The target is a DUF4160 domain-containing protein from Longimicrobium sp., and the sequence used here may be a single domain of it. Its binding site centres on a helical stretch of small hydrophobic side chains bordered by charged ones, with a loop and nearby strands completing the surface.

Target sequence: MPVIIREGSWRIWIHTDDHGRPHVHVYRRGARAKILLPTAGAPAGVLSRRAMTDRDAVAAVALVEVYAEELMSAWRRIHGLSETD

The starting design is a helical minibinder of 92 residues: MSAEERLRREIEELKAQVKEIAKEIGMERVFNFIDRFMEGASPSFVLYALSMFLSSAKGSSASAKADILSFLRDAFQLYLNLKRKKEERKSQ

Modelled complex:
């Protein structure tokens, strides 16, 4: 499965078998986090993280927020939420 | 009340709390600077960052609060730098 976003040493990935609220996986040099995508009624937030400092977590959230529209579009496409082919 | 109005109201409540902490430690000027950066950031990132600040600053010393406030400033600078880099990439 392709990396959705590459920004420096950061990689953002969407799992095809994930469900529930839209979220992404963010990776950097062994650090990783699951981050909720922002919606009109729910702000972005860290669902979980591993081997990630507070500074890295803020950077990961900032990255997700900057790319939020692209990531949400990809989430919907992968999970079939807004249209069909 | 719309979800957008609820988010804005919550952000203003958090801003007031952060500003009071900044005043207590003599760093209101740093908060005012951060406040300008918040205008360029998404509401959800603002909410996340302010919430993280308040959670981290609770029960900490004045010097720790100052460090966390400086980190908050850096976080918003990072957000805006990433946004600028994304926009430059789209232009190329």
């Amino acid at each position: 499965m392709p990396v959705i976003i590459r920004e420096g040493s950061w990689r953002i990935w969407i799992h095809t078998d994930d469900h529930g609220r839209p979220h992404v996986h963010v990776y950097r040099r062994g650090a990783r986090a699951k981050i909720l995508l922002p919606t009109a009624g729910a702000p972005a937030g860290v669902l979980s993280r591993r081997a990630m400092t507070d500074r890295d977590a803020v950077a990961a959230v900032a990255l997700v927020e900057v790319y939020a529209e692209e990531l949400m579009s990809a989430w919907r496409r992968i999970h079939g939420l807004s249209e069909t082919d | 009340m719309s979800a957008e109005e609820r988010l804005r109201r919550e952000i203003e409540e958090l801003k007031a709390q952060v500003k009071e902490i900044a005043k207590e430690i003599g760093m209101e000027r740093v908060f005012n600077f951060i406040d300008r950066f918040m205008e360029g950031a998404s509401p959800s990132f603002v909410l996340y960052a302010l919430s993280m600040f308040l959670s981290s600053a609770k029960g900490s010393s004045a010097s720790a609060k100052a460090d966390i406030l400086s980190f908050l400033r850096d976080a918003f600078q990072l957000y805006l730098n990433l946004k600028r880099k994304k926009e430059e990439r789209k232009s190329q």

Every structure and every effect on binding described here comes from computation, not from experiment.

At the start, Phe45, Tyr48 and Met52 of binder helix 3 gather around target Val58, while the binder's Ser42 and Ser44 hydrogen-bond to target Glu65. Binder helix 4 lays Phe71, Leu78, Tyr79 and Leu82 along the target from Arg55 to Val66, then pairs basic side chains with target Glu7 and Glu70. Each variant carries mutations in the binder and is compared with the template, the best design so far.

Variant 1 changes alanine 3 to arginine, serine 44 to glutamate, leucine 47 to tyrosine and leucine 82 to asparagine. It ranks far lower, and no reliable complex can be modelled. The old contacts suggest two problems: glutamate puts a negative charge where serine bonded to target Glu65, and polar asparagine replaces a leucine resting on target Ala62 and Leu63.

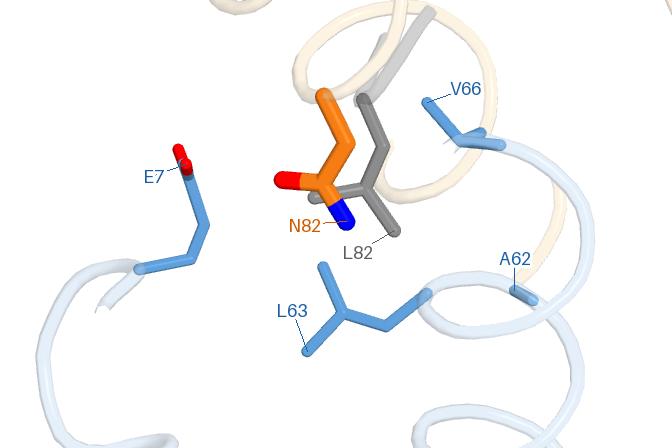
Leucine 82 to asparagine, with the old side chain in gray, the new one in orange and target Glu7, Ala62, Leu63 and Val66 in blue. In every panel, a dashed line is a polar contact in that particular model; the discussion ignores those that don't recur across predictions.

With phenylalanine 71 to leucine and lysine 85 to proline, variant 2 comes out behind in the prediction. Binder Leu71 keeps target Arg55 as a neighbour but trades Val58 for Asp54. Proline removes a salt bridge to target Glu7, and binder Lys86 loses its hydrogen bond to the backbone of target Val66, perhaps because proline distorts the helix.

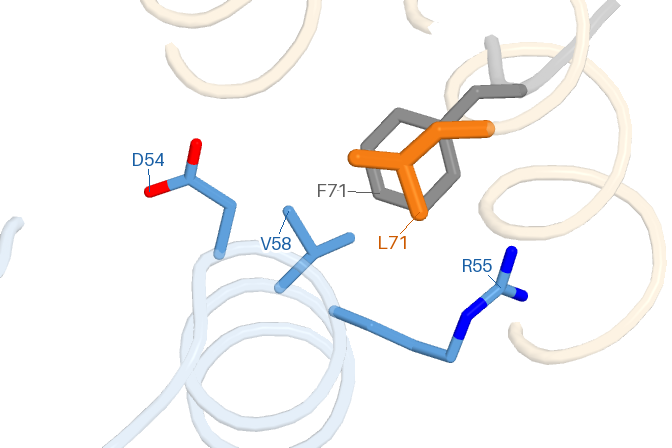
Phenylalanine 71 to leucine, beside target Asp54, Arg55 and Val58.

Variant 3 pairs phenylalanine 45 to leucine with alanine 75 to aspartate and is expected to reduce affinity sharply. The binder's placement becomes uncertain. In the template, Phe45 covers target Val58, Val61, Ala62 and Glu65. Leucine may cover less of this patch, while aspartate would bring a charge close to the hydrophobic target Val58.

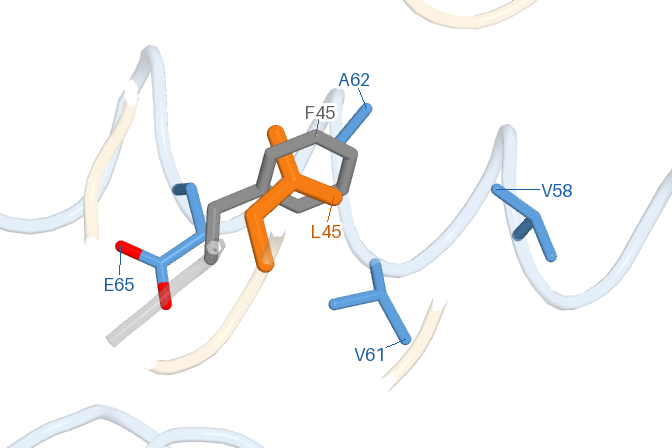
Phenylalanine 45 to leucine, with target Val58, Val61, Ala62 and Glu65.

Variant 4 changes serine 56 to glutamine, leucine 78 to phenylalanine and leucine 82 to isoleucine, and it ranks higher. Glutamine reaches target Asp54 to form a hydrogen bond that serine lacked. The phenylalanine ring spreads from target Ala59 onto Ala62, and isoleucine exchanges target Ala62 for Val66. Small alanines plausibly leave room for a broad ring, though no single mutation can be credited. This variant becomes the template.

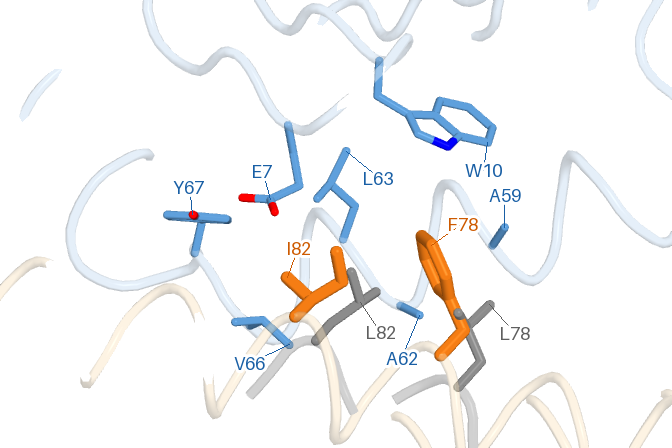
Leucine 82 to isoleucine and leucine 78 to phenylalanine, near target Glu7, Trp10, Ala59, Ala62, Leu63 and Val66.

Leucine 7 to isoleucine and phenylalanine 71 to glutamate, in variant 5, are together expected to enhance affinity. Binder position 7 has no lasting contact before or after. Glutamate leaves target Val58 but stays against Arg55, where opposite charges may help even without a modelled salt bridge. Binder Gln56 loses its hydrogen bond. Both mutations are carried forward.

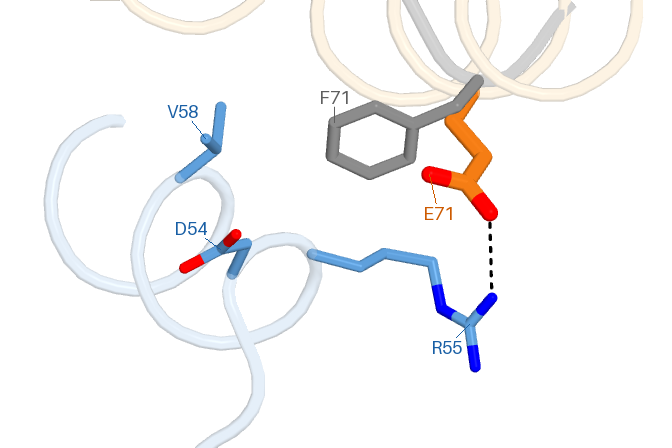
Phenylalanine 71 to glutamate, beside target Asp54, Arg55 and Val58.

Variant 6 combines serine 44 to valine, alanine 75 to isoleucine and tyrosine 79 to arginine, and falls far behind in the prediction. Valine still touches target Pro43 but has no hydroxyl to offer target Glu65. Arginine only grazes target Ala62 and Val66, which the tyrosine ring covered. Isoleucine gains contact with target Arg55 and Val58, yet neighbouring contacts loosen, so its bulk may wedge the helices apart.

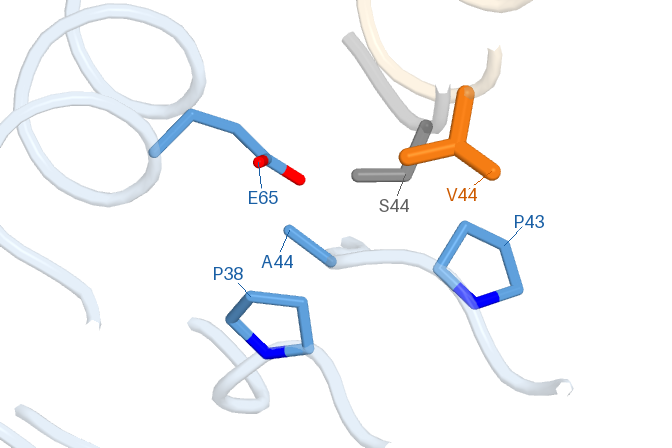
Serine 44 to valine, with target Pro38, Pro43, Ala44 and Glu65.

Variant 7 carries serine 42 to aspartate, isoleucine 82 to valine, arginine 89 to lysine and lysine 90 to phenylalanine. It ranks much lower. Aspartate replaces a hydrogen bond to target Glu65 with a like charge, and binder positions 89 and 90 lose salt bridges to target Glu7 and Glu70. Valine preserves isoleucine's contacts, so electrostatics is the likelier cause.

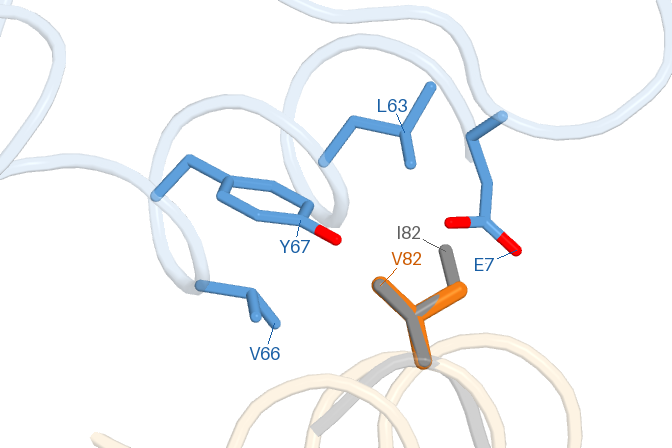
Isoleucine 82 to valine, among target Glu7, Leu63, Val66 and Tyr67.

Variant 8 carries aspartate 35 to glutamate, phenylalanine 37 to methionine, methionine 52 to alanine and asparagine 81 to aspartate. It comes out ahead in the prediction and becomes the template. Of these binder positions only 52 was in steady contact, with target Asp54 and Val58, and alanine largely withdraws from them. Binder Leu47 settles against target Pro43, but the contacts do not clearly explain the gain.

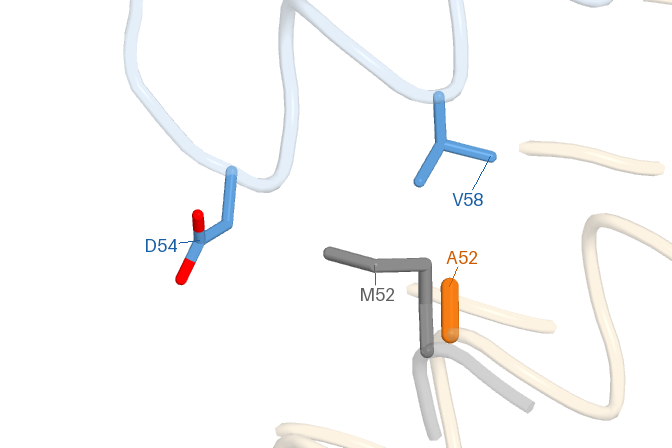
Methionine 52 to alanine, near target Asp54 and Val58.

Phenylalanine 45 to leucine, tyrosine 48 to lysine, alanine 52 to methionine and lysine 86 to serine make up variant 9, which is expected to reduce affinity greatly. No dependable binding mode emerges. Both rings that covered target Val58 and Val61 are gone, as is the lysine that bonded to target Val66 and Glu70, and either loss could contribute.

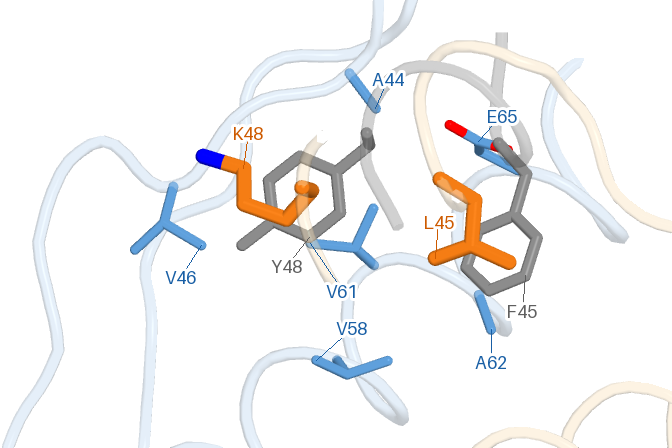
Phenylalanine 45 to leucine and tyrosine 48 to lysine, with target Val46, Val58, Val61, Ala62 and Glu65.

Variant 10 changes phenylalanine 45 to isoleucine, glutamate 71 to glutamine, phenylalanine 78 to methionine and lysine 85 to serine. It ranks far lower, with a complex too uncertain to interpret. The template's rings lay over target Val58 and Val61 and over target Trp10 and Ala59, and aliphatic replacements may fit less well. Charges facing target Arg55 and Glu7 also disappear.

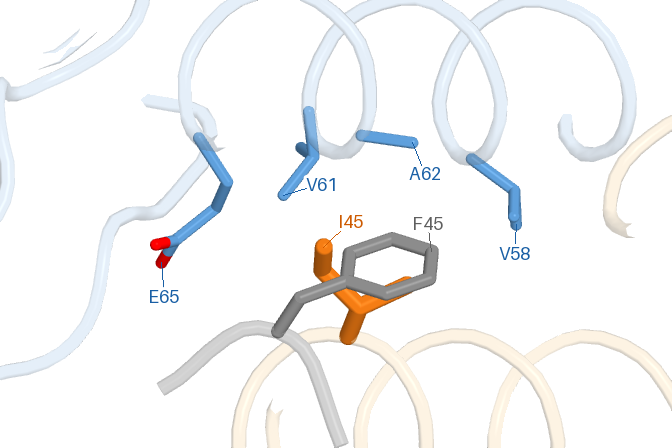
Phenylalanine 45 to isoleucine, with target Val58, Val61, Ala62 and Glu65.

With phenylalanine 45 to leucine, glutamate 71 to tyrosine and aspartate 74 to arginine, variant 11 comes out behind in the prediction. Leucine is compatible with a modelled complex here, but falls short of target Val58. Tyrosine hydrogen-bonds to target Arg55, while the salt bridge from binder Asp74 to that residue is lost. Thinner packing and poorer charge pairing may both matter.

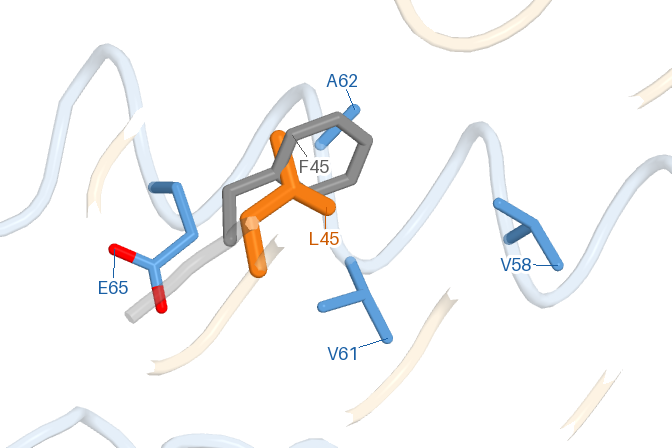
Phenylalanine 45 to leucine, facing target Val58, Val61, Ala62 and Glu65.

Variant 12 combines glycine 40 to methionine, alanine 75 to glycine, tyrosine 79 to phenylalanine and isoleucine 82 to valine. It ranks about level, and the template stays. Phenylalanine keeps tyrosine's contacts with target Ala62, Glu65 and Val66, suggesting that the ring matters more than the hydroxyl. Valine retains isoleucine's partners and adds target Tyr67, while the other two positions contribute little contact.

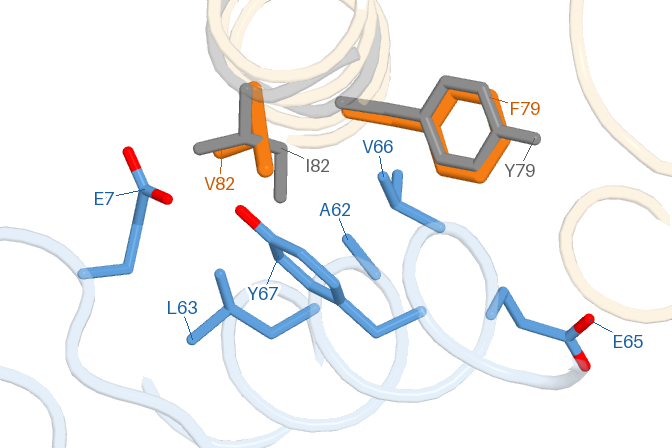
Isoleucine 82 to valine and tyrosine 79 to phenylalanine, near target Glu7, Ala62, Leu63, Glu65 and Val66.

Tyrosine 48 to isoleucine, glutamine 56 to aspartate and glutamate 71 to leucine, in variant 13, are expected to reduce affinity substantially. Isoleucine leaves target Val58 for the target loop at Pro43 and Ala44, and binder Ser44 loses its bond to target Glu65. Aspartate probably repels the nearby target Asp54, while leucine touches target Arg55 without complementing its charge.

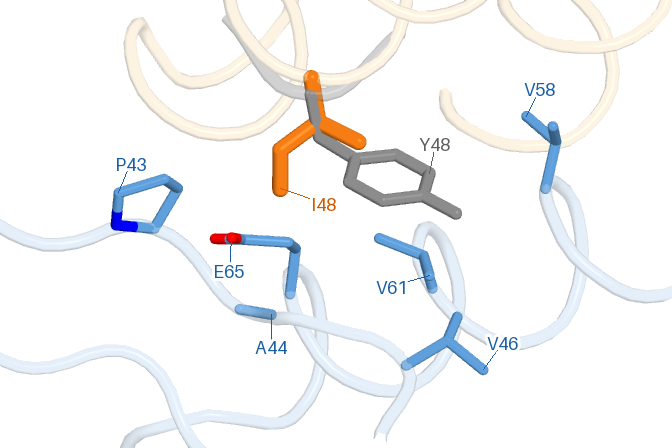
Tyrosine 48 to isoleucine, with target Pro43, Ala44, Val58 and Val61.

Variant 14 pairs glutamate 71 to lysine with alanine 75 to methionine and lands far behind in the prediction. Lysine loses contact with target Arg55, as one might expect of like charges. Methionine reaches target Arg55, Val58 and Ala59, but binder Phe78 parts from target Trp10. As in variant 6, extra contact at position 75 may really mean crowding.

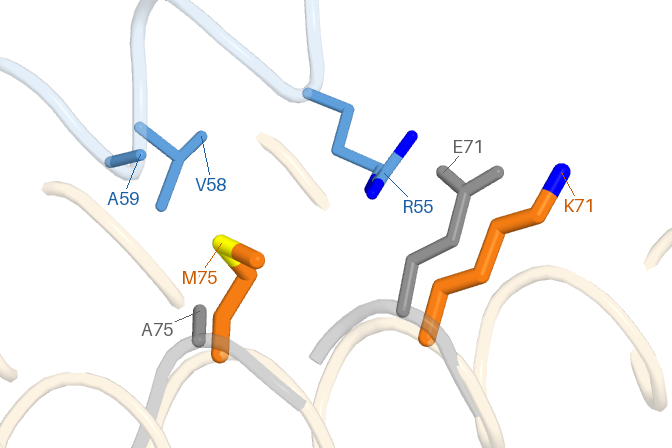
Alanine 75 to methionine and glutamate 71 to lysine, beside target Arg55, Val58 and Ala59.

Variant 15 changes valine 46 to glycine, glutamate 71 to aspartate, isoleucine 82 to leucine and arginine 89 to leucine. Predicted affinity is essentially unchanged, and the template is retained. Aspartate forms a salt bridge with target Arg55, and binder Leu82 keeps isoleucine's partners. In this template Val46 makes no lasting contact and Arg89 only brushes the target, so there may be little to lose at either position.

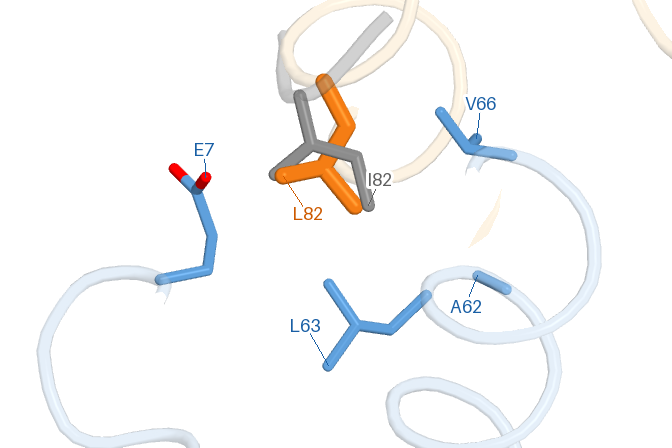
Isoleucine 82 to leucine, among target Glu7, Ala62, Leu63 and Val66.

Variant 16 carries phenylalanine 45 to glycine, tyrosine 48 to histidine, tyrosine 79 to isoleucine and lysine 86 to glutamine, and ranks much lower. The binder cannot be placed with any certainty. A likely reason is the loss of much of the aromatic cover over target Val58, Val61, Ala62 and Val66, along with the charge paired to target Glu70.

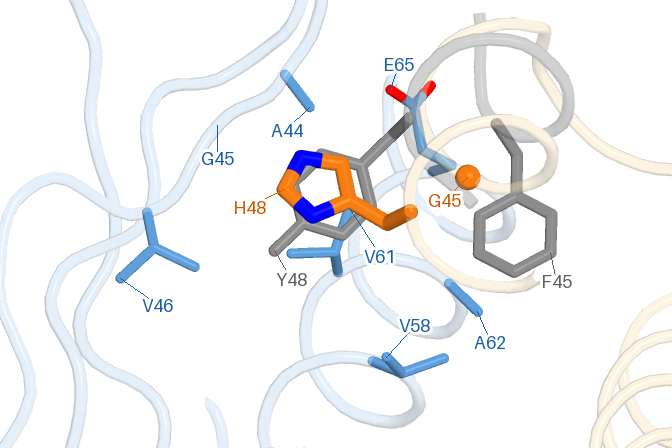
Tyrosine 48 to histidine and phenylalanine 45 to glycine, with target Val46, Val58, Val61, Ala62 and Glu65.

Arginine 73 to leucine, leucine 80 to valine and isoleucine 82 to leucine put variant 17 behind in the prediction. Binder positions 73 and 80 stay off the interface, and position 82 still meets target Glu7, Leu63 and Val66. The contacts leave this decline unexplained.

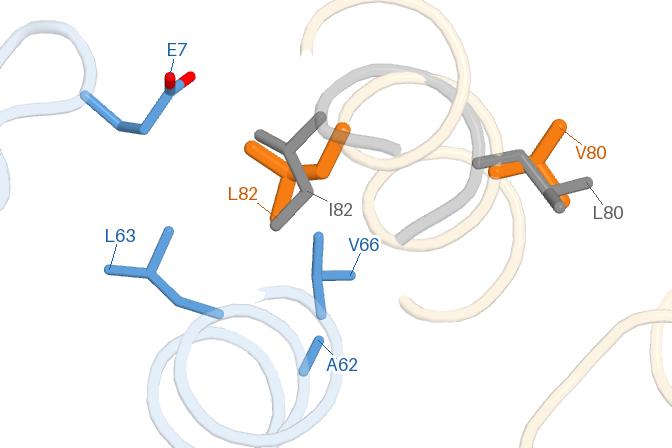
Isoleucine 82 to leucine and leucine 80 to valine, with target Glu7, Ala62, Leu63 and Val66.

Variant 18 combines leucine 47 to glutamine, alanine 52 to leucine, aspartate 74 to glutamate and arginine 89 to glutamate. It ranks lower. Glutamine gives up most of the contact with target Pro43, binder Leu52 reaches target Asp54, and binder Glu74 preserves the salt bridge to target Arg55. Looser packing on the loop, or a new negative charge at position 89 near target Glu7, may be responsible.

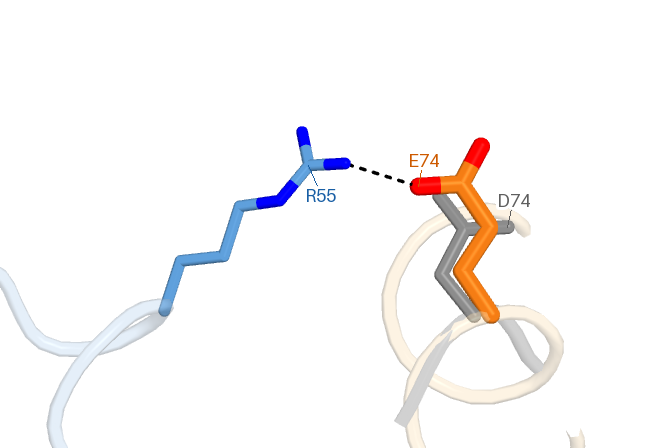
Aspartate 74 to glutamate, beside target Arg55.

The best design overall is variant 8, which accumulates the mutations of variants 4, 5 and 8. It ranks far higher than the start, and its interface is predicted with confidence.

Final sequence: MSAEERIRREIEELKAQVKEIAKEIGMERVFNFIERMMEGASPSFVLYALSAFLSQAKGSSASAKADILSELRDAFQFYLDIKRKKEERKSQ

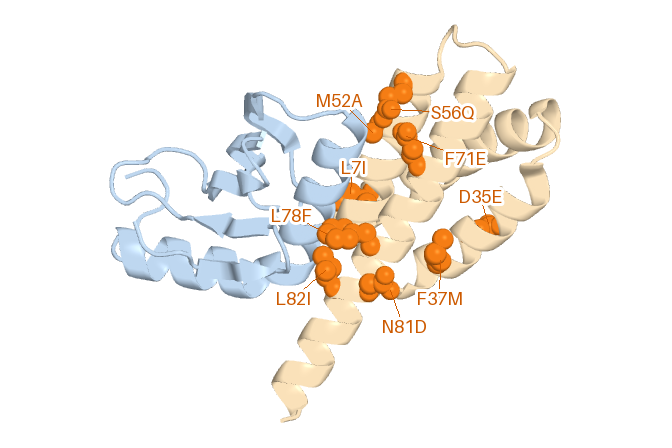
The final complex, with the target in pale blue, the binder in pale orange and side chains that differ from the start as orange spheres.

The predictions favor aromatic rings over the target's valines and alanines, although every lesson here is inferred from mutations made in groups. Binder Phe45 and Tyr48 cover target Val58 and Val61, binder Phe78 covers target Trp10, Ala59 and Ala62, and tyrosine or phenylalanine at position 79 reaches target Val66. Aliphatic side chains suit binder position 82, against target Leu63, and position 47, against target Pro43. Position 75 fares best when small and uncharged.

Around this core, the predictions favor matched polar partners: binder Ser42 and Ser44 for target Glu65, neutral Gln56 for target Asp54, acids at positions 71 and 74 for target Arg55, and lysines at 85 and 86 for target Glu7 and Glu70. They argue against removing the core rings, adding bulk at position 75, putting proline in helix 4, or placing like charges beside target Asp54, Arg55 or Glu65.